Engineer: This site on the molecular chaperone DnaJ from Adineta steineri mixes greasy side chains with loops of exposed backbone and charged groups. How does a helical minibinder cover the former while satisfying the latter?

The target is: MPTYICPRCNGSGKSNDTTAGCRPCKGTGNISGDLILCFRCEGNGKSKETTADCKSCSGTGAIPSSASMCSSCGGKGKSSGTTADCNTCNGKGYK

The 76-residue starting binder is: MPLKFRRYVENIEWWYGRRAGRLMRRMVRAAFRGDLDEARRYYLEFRRAYREAGGDERIARNLFRLVVREAARRAA

Folding the sequences together gives this model.
Amino acid sequence: MPTYICPRCNGSGKSNDTTAGCRPCKGTGNISGDLILCFRCEGNGKSKETTADCKSCSGTGAIPSSASMCSSCGGKGKSSGTTADCNTCNGKGYK
Amino acid sequence: MPLKFRRYVENIEWWYGRRAGRLMRRMVRAAFRGDLDEARRYYLEFRRAYREAGGDERIARNLFRLVVREAARRAA
Repeated sequence: MPTYICPRCNGSGKSNDTTAGCRPCKGTGNISGDLILCFRCEGNGKSKETTADCKSCSGTGAIPSSASMCSSCGGKGKSSGTTADCNTCNGKGYK
Repeated sequence: MPLKFRRYVENIEWWYGRRAGRLMRRMVRAAFRGDLDEARRYYLEFRRAYREAGGDERIARNLFRLVVREAARRAA
């Protein structure tokens, strides 16, 4: 599988936010061609609202490039009009 | 354009707004047509829209660099 330069770190593999380095590329600076950055966290892997792992990428900073947006919640990961996780995508926002 | 860039555009539209997504799509399409001047013009608009929606400008810049690099590879 070909890789491409990780747009979070621009190939450096470094991150100021983690001791393990840039998460989407696992510190290598190159991301798998099957993945894109998780834009819920911008590849950080951590929720922008808390220090918990991002629900969309489960802390990895990346989601599958083949992922389809969850039409049930419109990509938000929440049931319409509530704070409850969308049952279709289990809070991820994509399937 | 490559599937991954379509997915980048879709995800940016969802998290950072339709304007940012539309501008990124135009940037990507221009780059793959070989019109790098047009791609850069759309990049500047995309970067502004992305930042105004709360995005990190460095990621927008890195995406532009990636798009240009990959467009150049396919033209070869």

Analyst: The structures are models, so every effect on binding is a prediction, not a measurement. Initially, binder helices 1 and 4 meet the target around its Y4, P7 and F39.

Engineer: Each step mutates the baseline, the best design so far. Does K4A, in helix 1, disrupt association?

Analyst: No, predicted association is unaffected. The lysine lies against target Y4, whereas alanine only grazes target I36. Binder R7 and N11 pick up packing on I36, which may compensate.

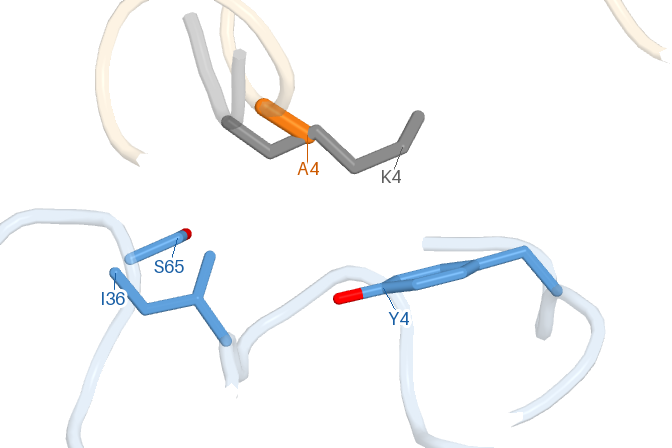
K4A near target Y4, I36 and S65, with the old side chain gray, the new one orange and target residues blue. Dashes in these pictures mark polar contacts in a single prediction; only those that persist from model to model count as bonds in the text.

Engineer: Rate N62F, in helix 4.

Analyst: Very harmful, most likely. The asparagine hydrogen-bonds to the backbone of target P7 and rests against P7 and N10. Phenylalanine is bulkier and cannot make that bond, and the variant has no reliable modelled position.

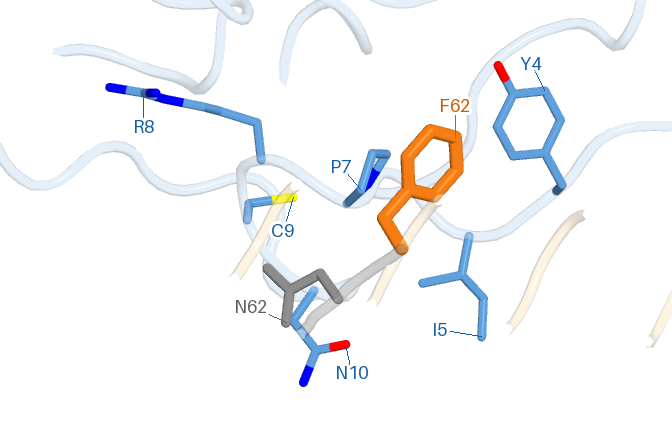
N62F beside target P7, R8 and N10.

Engineer: Would you expect I59A to loosen the hold?

Analyst: Yes, the predicted hold loosens. This helix 4 isoleucine sits against target F39 and E42. The variant's placement is uncertain, but a methyl group probably leaves that space underfilled.

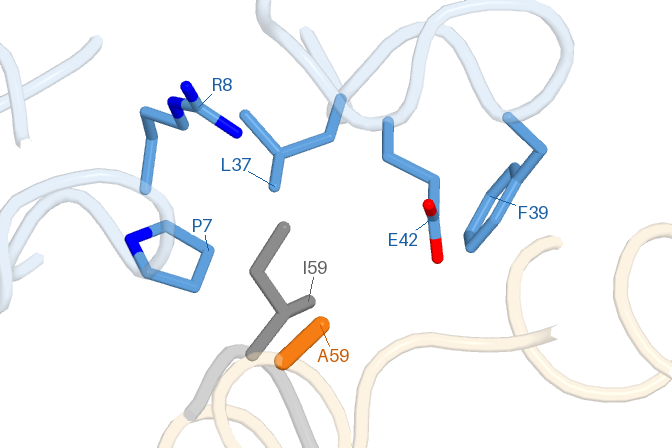
I59A near target L37, F39 and E42.

Engineer: Claim: the Y16R variant and the baseline bind about equally. True or false?

Analyst: True, as predicted. In helix 1, arginine keeps the tyrosine's hydrogen bond to the target F39 backbone. It gives up packing on F39 and E42 and a bond to K48, so those appear dispensable.

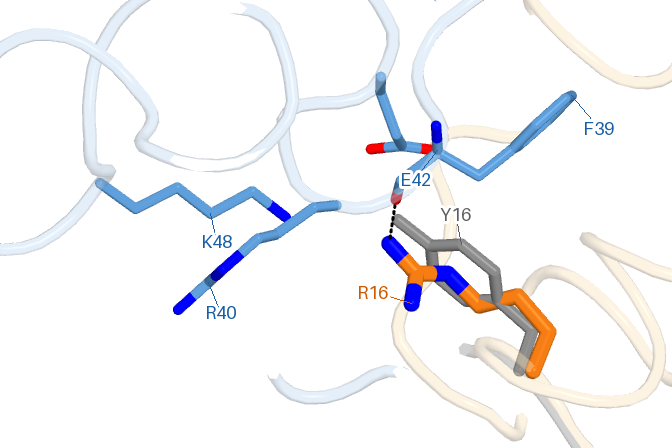
Y16R with target F39, E42 and K48.

Engineer: Does L63F, in helix 4, cost us anything?

Analyst: No, computed binding holds. Leucine nestles against target P7 and F39, which phenylalanine only brushes. Binder Y8 loses its packing on P7 and W15 its packing on F39, perhaps offset by a new bond from binder N11 to the F39 backbone.

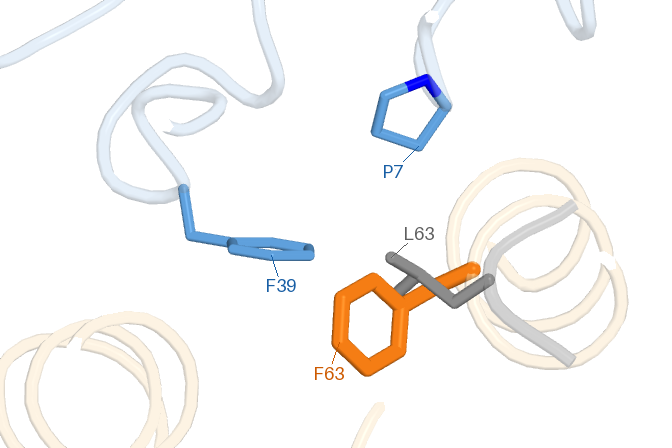
L63F beside target P7 and F39.

Engineer: Does the K4Y variant bind more tightly than the baseline?

Analyst: Yes, it is predicted to, and it becomes the baseline. Like lysine, the tyrosine lies against target Y4, while binder R7 and N11 gain contact with target I36. Alanine brings those same gains without benefit, so the ring's broader surface is the likelier cause.

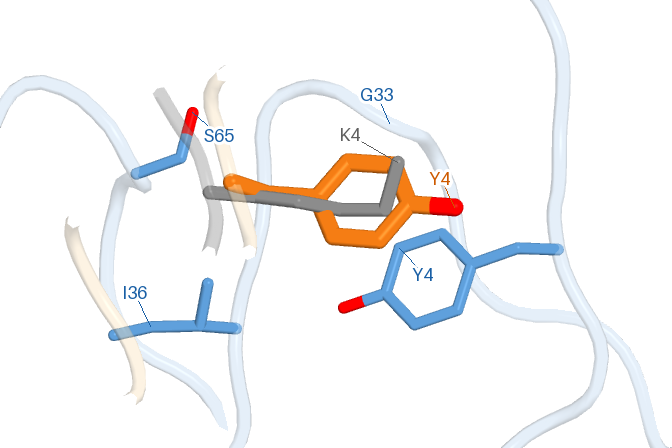
K4Y among target Y4, G33, I36 and S65.

Engineer: Do R7Y, D56E, R65Q and R69E together disrupt association?

Analyst: Yes, predicted association is disrupted. In helix 1, binder Y7 touches target S65 and S66 but lacks the arginine's I36 contact and bond to the S65 backbone. In the loop, binder E56 keeps its backbone bond to target E42 and forms a salt bridge with target R8, but brings its negative charge close to E42. In helix 4, Q65 gains a bond to target N10, while E69 nearly loses target I5. No single mutation can be blamed.

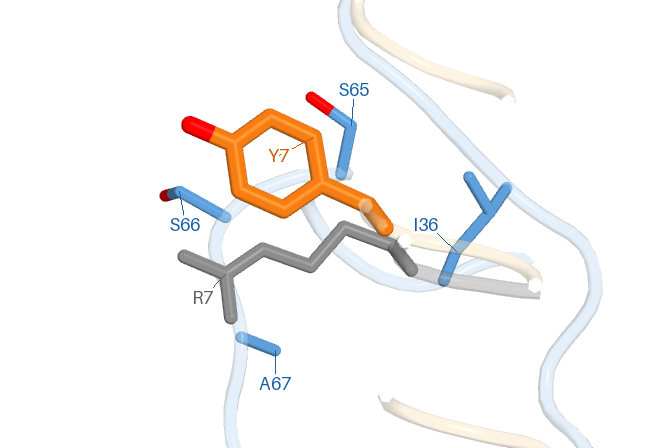
R7Y, one of the combined mutations, near target I36, S65 and S66.

Engineer: Rate R65L on its own.

Analyst: Neutral, most likely, so the baseline stays. Both side chains just skim target N10, suggesting a peripheral position. Binder R69 gains a hydrogen bond to N10 without evident benefit.

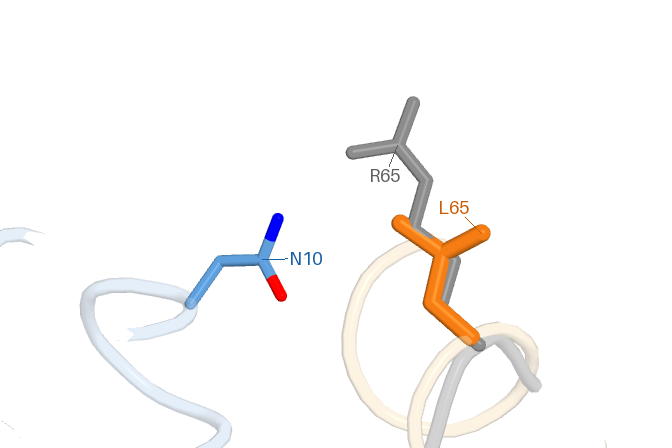
R65L beside target N10.

Engineer: Would you expect Y8V, W15R, G55K and R65L together to loosen the hold?

Analyst: No, the predicted hold tightens, and all four carry forward. In helix 1, V8 retains target I36 and F39 but surrenders the tyrosine's contacts with target Y4, P7 and L37. Binder Y4 now also reaches target G33 and I36 and bonds to the L35 backbone, possibly using the vacated room.

Binder R15 keeps the tryptophan's packing on target F39 and R40. Despite the like charge of R40, it adds bonds to target S56 and the backbones of G75 and K92. Loop residue K55 rests on target E42, which glycine hardly reaches, and L65 remains marginal. R65L alone is neutral, but the credit among the others cannot be divided.

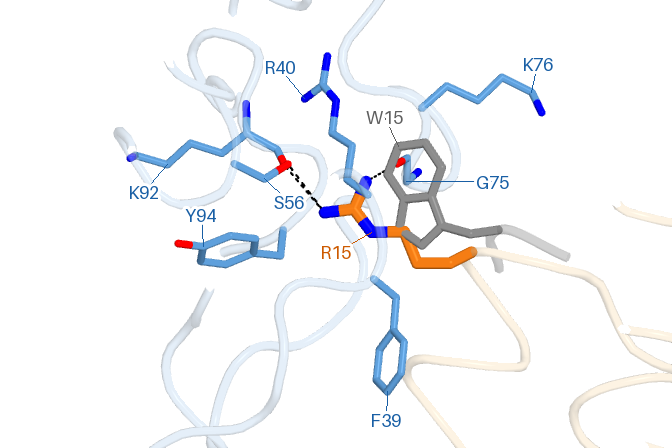
W15R, one of the combined mutations, with target F39, R40, S56, G75 and K92.

Engineer: Claim: a variant with Y4H, N11Y, L66W and E70F binds about as well as the baseline. True or false?

Analyst: False; it is predicted to bind far worse, and in a different orientation. Binder H4 leaves the tyrosine's site for target A67 and S68. Binder Y11 keeps target F39 but trades I36 for M69 and G75. In helix 4, L66 and E70 both lean on target Y4, whereas W66 moves to target I36 and F39, and F70 finds no stable partner. The added bulk may not fit the original arrangement.

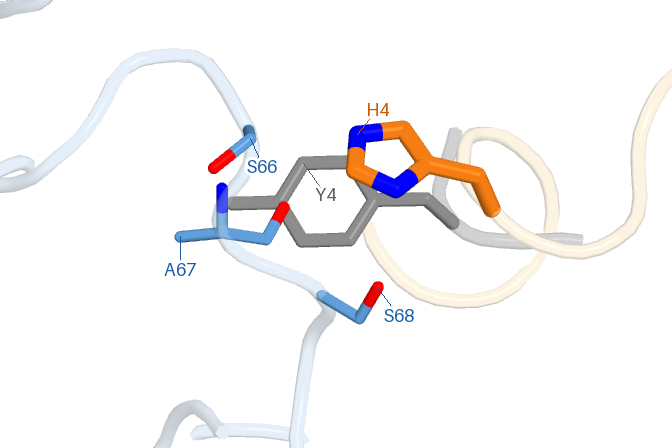
Y4H near target S66, A67 and S68, with the old binder laid onto the new pose.

Engineer: Does E70D alone cost us anything?

Analyst: Yes, much of the predicted binding is lost, and no dependable complex emerges. Aspartate keeps the charge but is one methylene shorter, so it may fail to reach target Y4 as glutamate does. That contact hardly explains so large a loss.

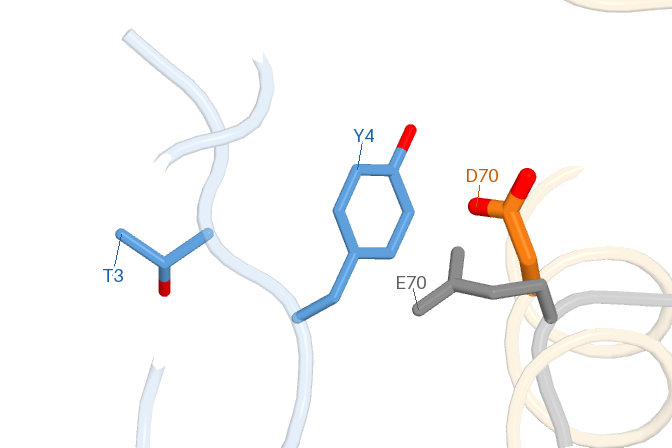
E70D near target T3 and Y4.

Engineer: Does the binder's Y4E variant bind more tightly than the baseline?

Analyst: No, predicted binding is far weaker, with no trustworthy placement. The tyrosine covers target Y4, G33, I36 and S65 and bonds to the L35 backbone. Glutamate presumably offers too little nonpolar surface, and its charge is costly to bury.

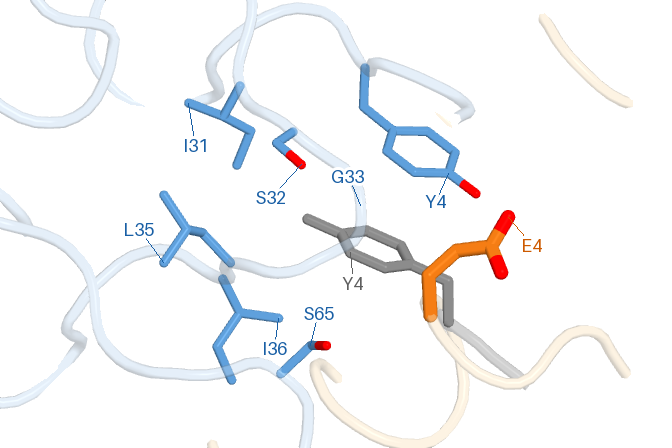
Y4E laid onto the earlier design's pose, near target Y4, G33, L35, I36 and S65.

Engineer: Does R58E, in helix 4, disrupt association?

Analyst: No, modelled association is unaffected. The arginine only grazes target N16, and glutamate has no lasting contact, so charge here seems unimportant. Binder Y4 loses its touch on target S65 at no apparent cost.

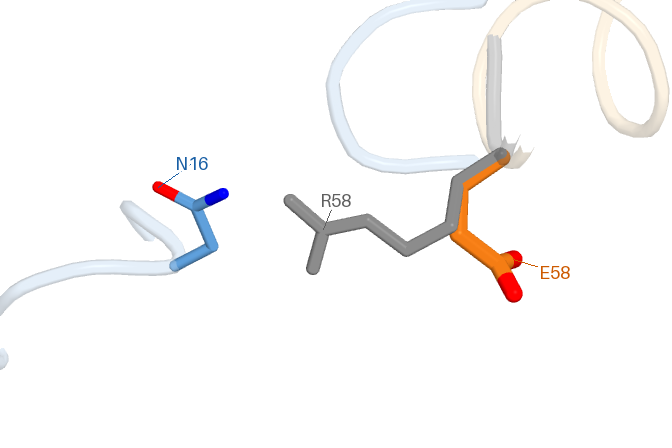
R58E near target N16.

Engineer: Rate the binder mutations Y4W, R58K, L66F and R69I together.

Analyst: Very harmful, most likely. The variant cannot be placed with confidence, so its contacts are unknown. It alters binder Y4 and L66, which both meet target Y4, along with R69 on target I5 and the marginal R58. Larger rings might crowd that region, but none is tested alone.

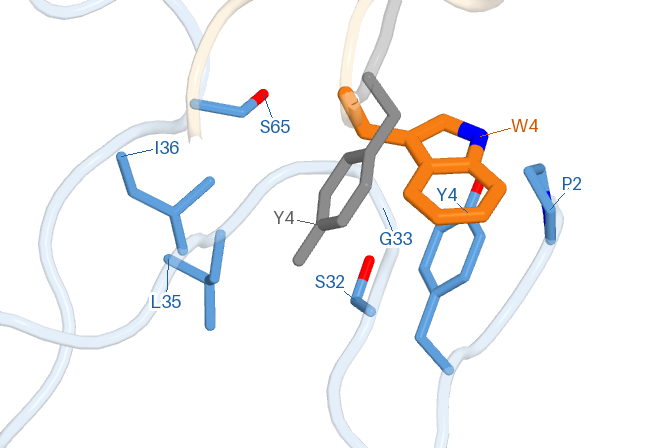
Y4W laid onto the earlier design's pose, near target Y4, G33, L35 and I36.

Engineer: Would you expect the binder's Y4R to loosen the hold?

Analyst: Yes, the predicted hold loosens greatly, leaving no convincing placement. Both charges fare badly, which points to the loss of the tyrosine's packing and backbone bond. Lysine and alanine are tolerated here while binder Y8 is present, so this position may matter more beside the smaller V8.

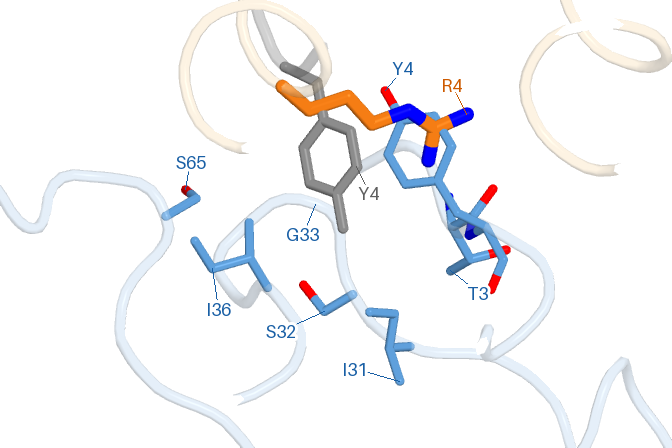
Y4R laid onto the earlier design's pose, near target Y4, G33, I36 and S65.

Engineer: Claim: the N11Q variant and the baseline bind about equally. True or false?

Analyst: False; the variant is predicted to bind better and becomes the baseline. In helix 1, asparagine lies against target I36 and F39. Glutamine packs on target F39 and I63 and hydrogen-bonds to the backbones of L37 and F39. Its extra methylene probably brings the amide within reach, outweighing binder R15's lost bond to target G75.

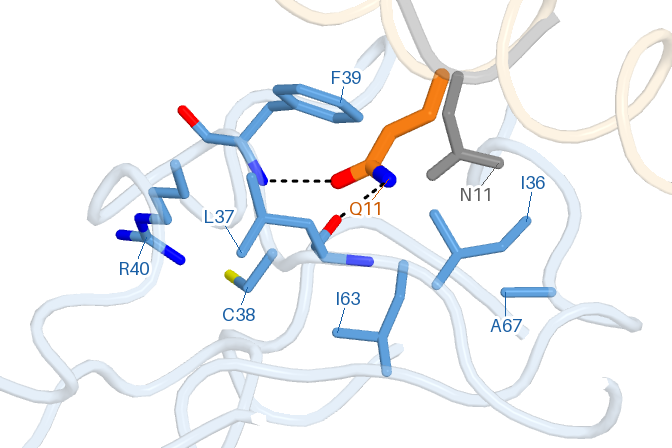
N11Q with target I36, L37, F39 and I63.

Engineer: Which design is best overall?

Analyst: That one, carrying K4Y, Y8V, N11Q, W15R, G55K and R65L. It is predicted to bind far better than the start, with a confidently modelled interface.

Its sequence is: MPLYFRRVVEQIEWRYGRRAGRLMRRMVRAAFRGDLDEARRYYLEFRRAYREAGKDERIARNLFLLVVREAARRAA

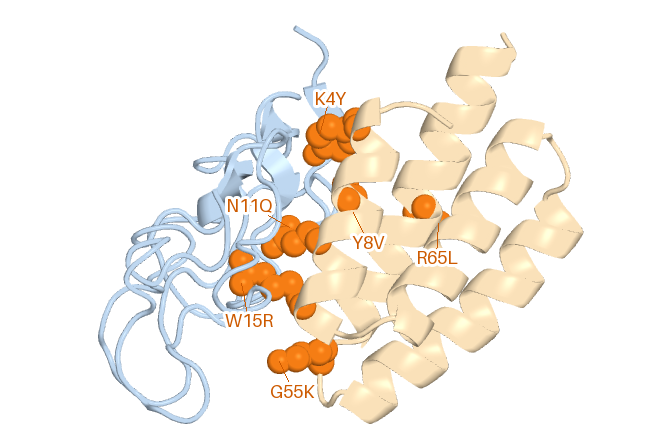
The final complex, with the target pale blue, the binder pale orange and side chains that differ from the start as orange spheres.

Engineer: So what does this target want from a binder?

Analyst: The predictions favor nonpolar cover paired with hydrogen bonds to exposed backbone. Binder position 4 favors tyrosine, spanning target Y4 and I36 and bonding to L35. Binder V8, I12 and L63 surround target F39, with the bulky aliphatic I59 nearby on L37 and E42. Amides suit the backbone sites: binder Q11 at target L37 and F39, and binder N62 at target P7. Binder L66 and E70 flank target Y4, and R15 reaches target S56, though its benefit is not isolated.

The predictions argue against glutamate or arginine replacing binder Y4, phenylalanine at 62, shortening 59 or 70, and adding several large rings at once. Binder positions 58 and 65 look forgiving, as do 16 and 63 for the substitutions tried in the starting design.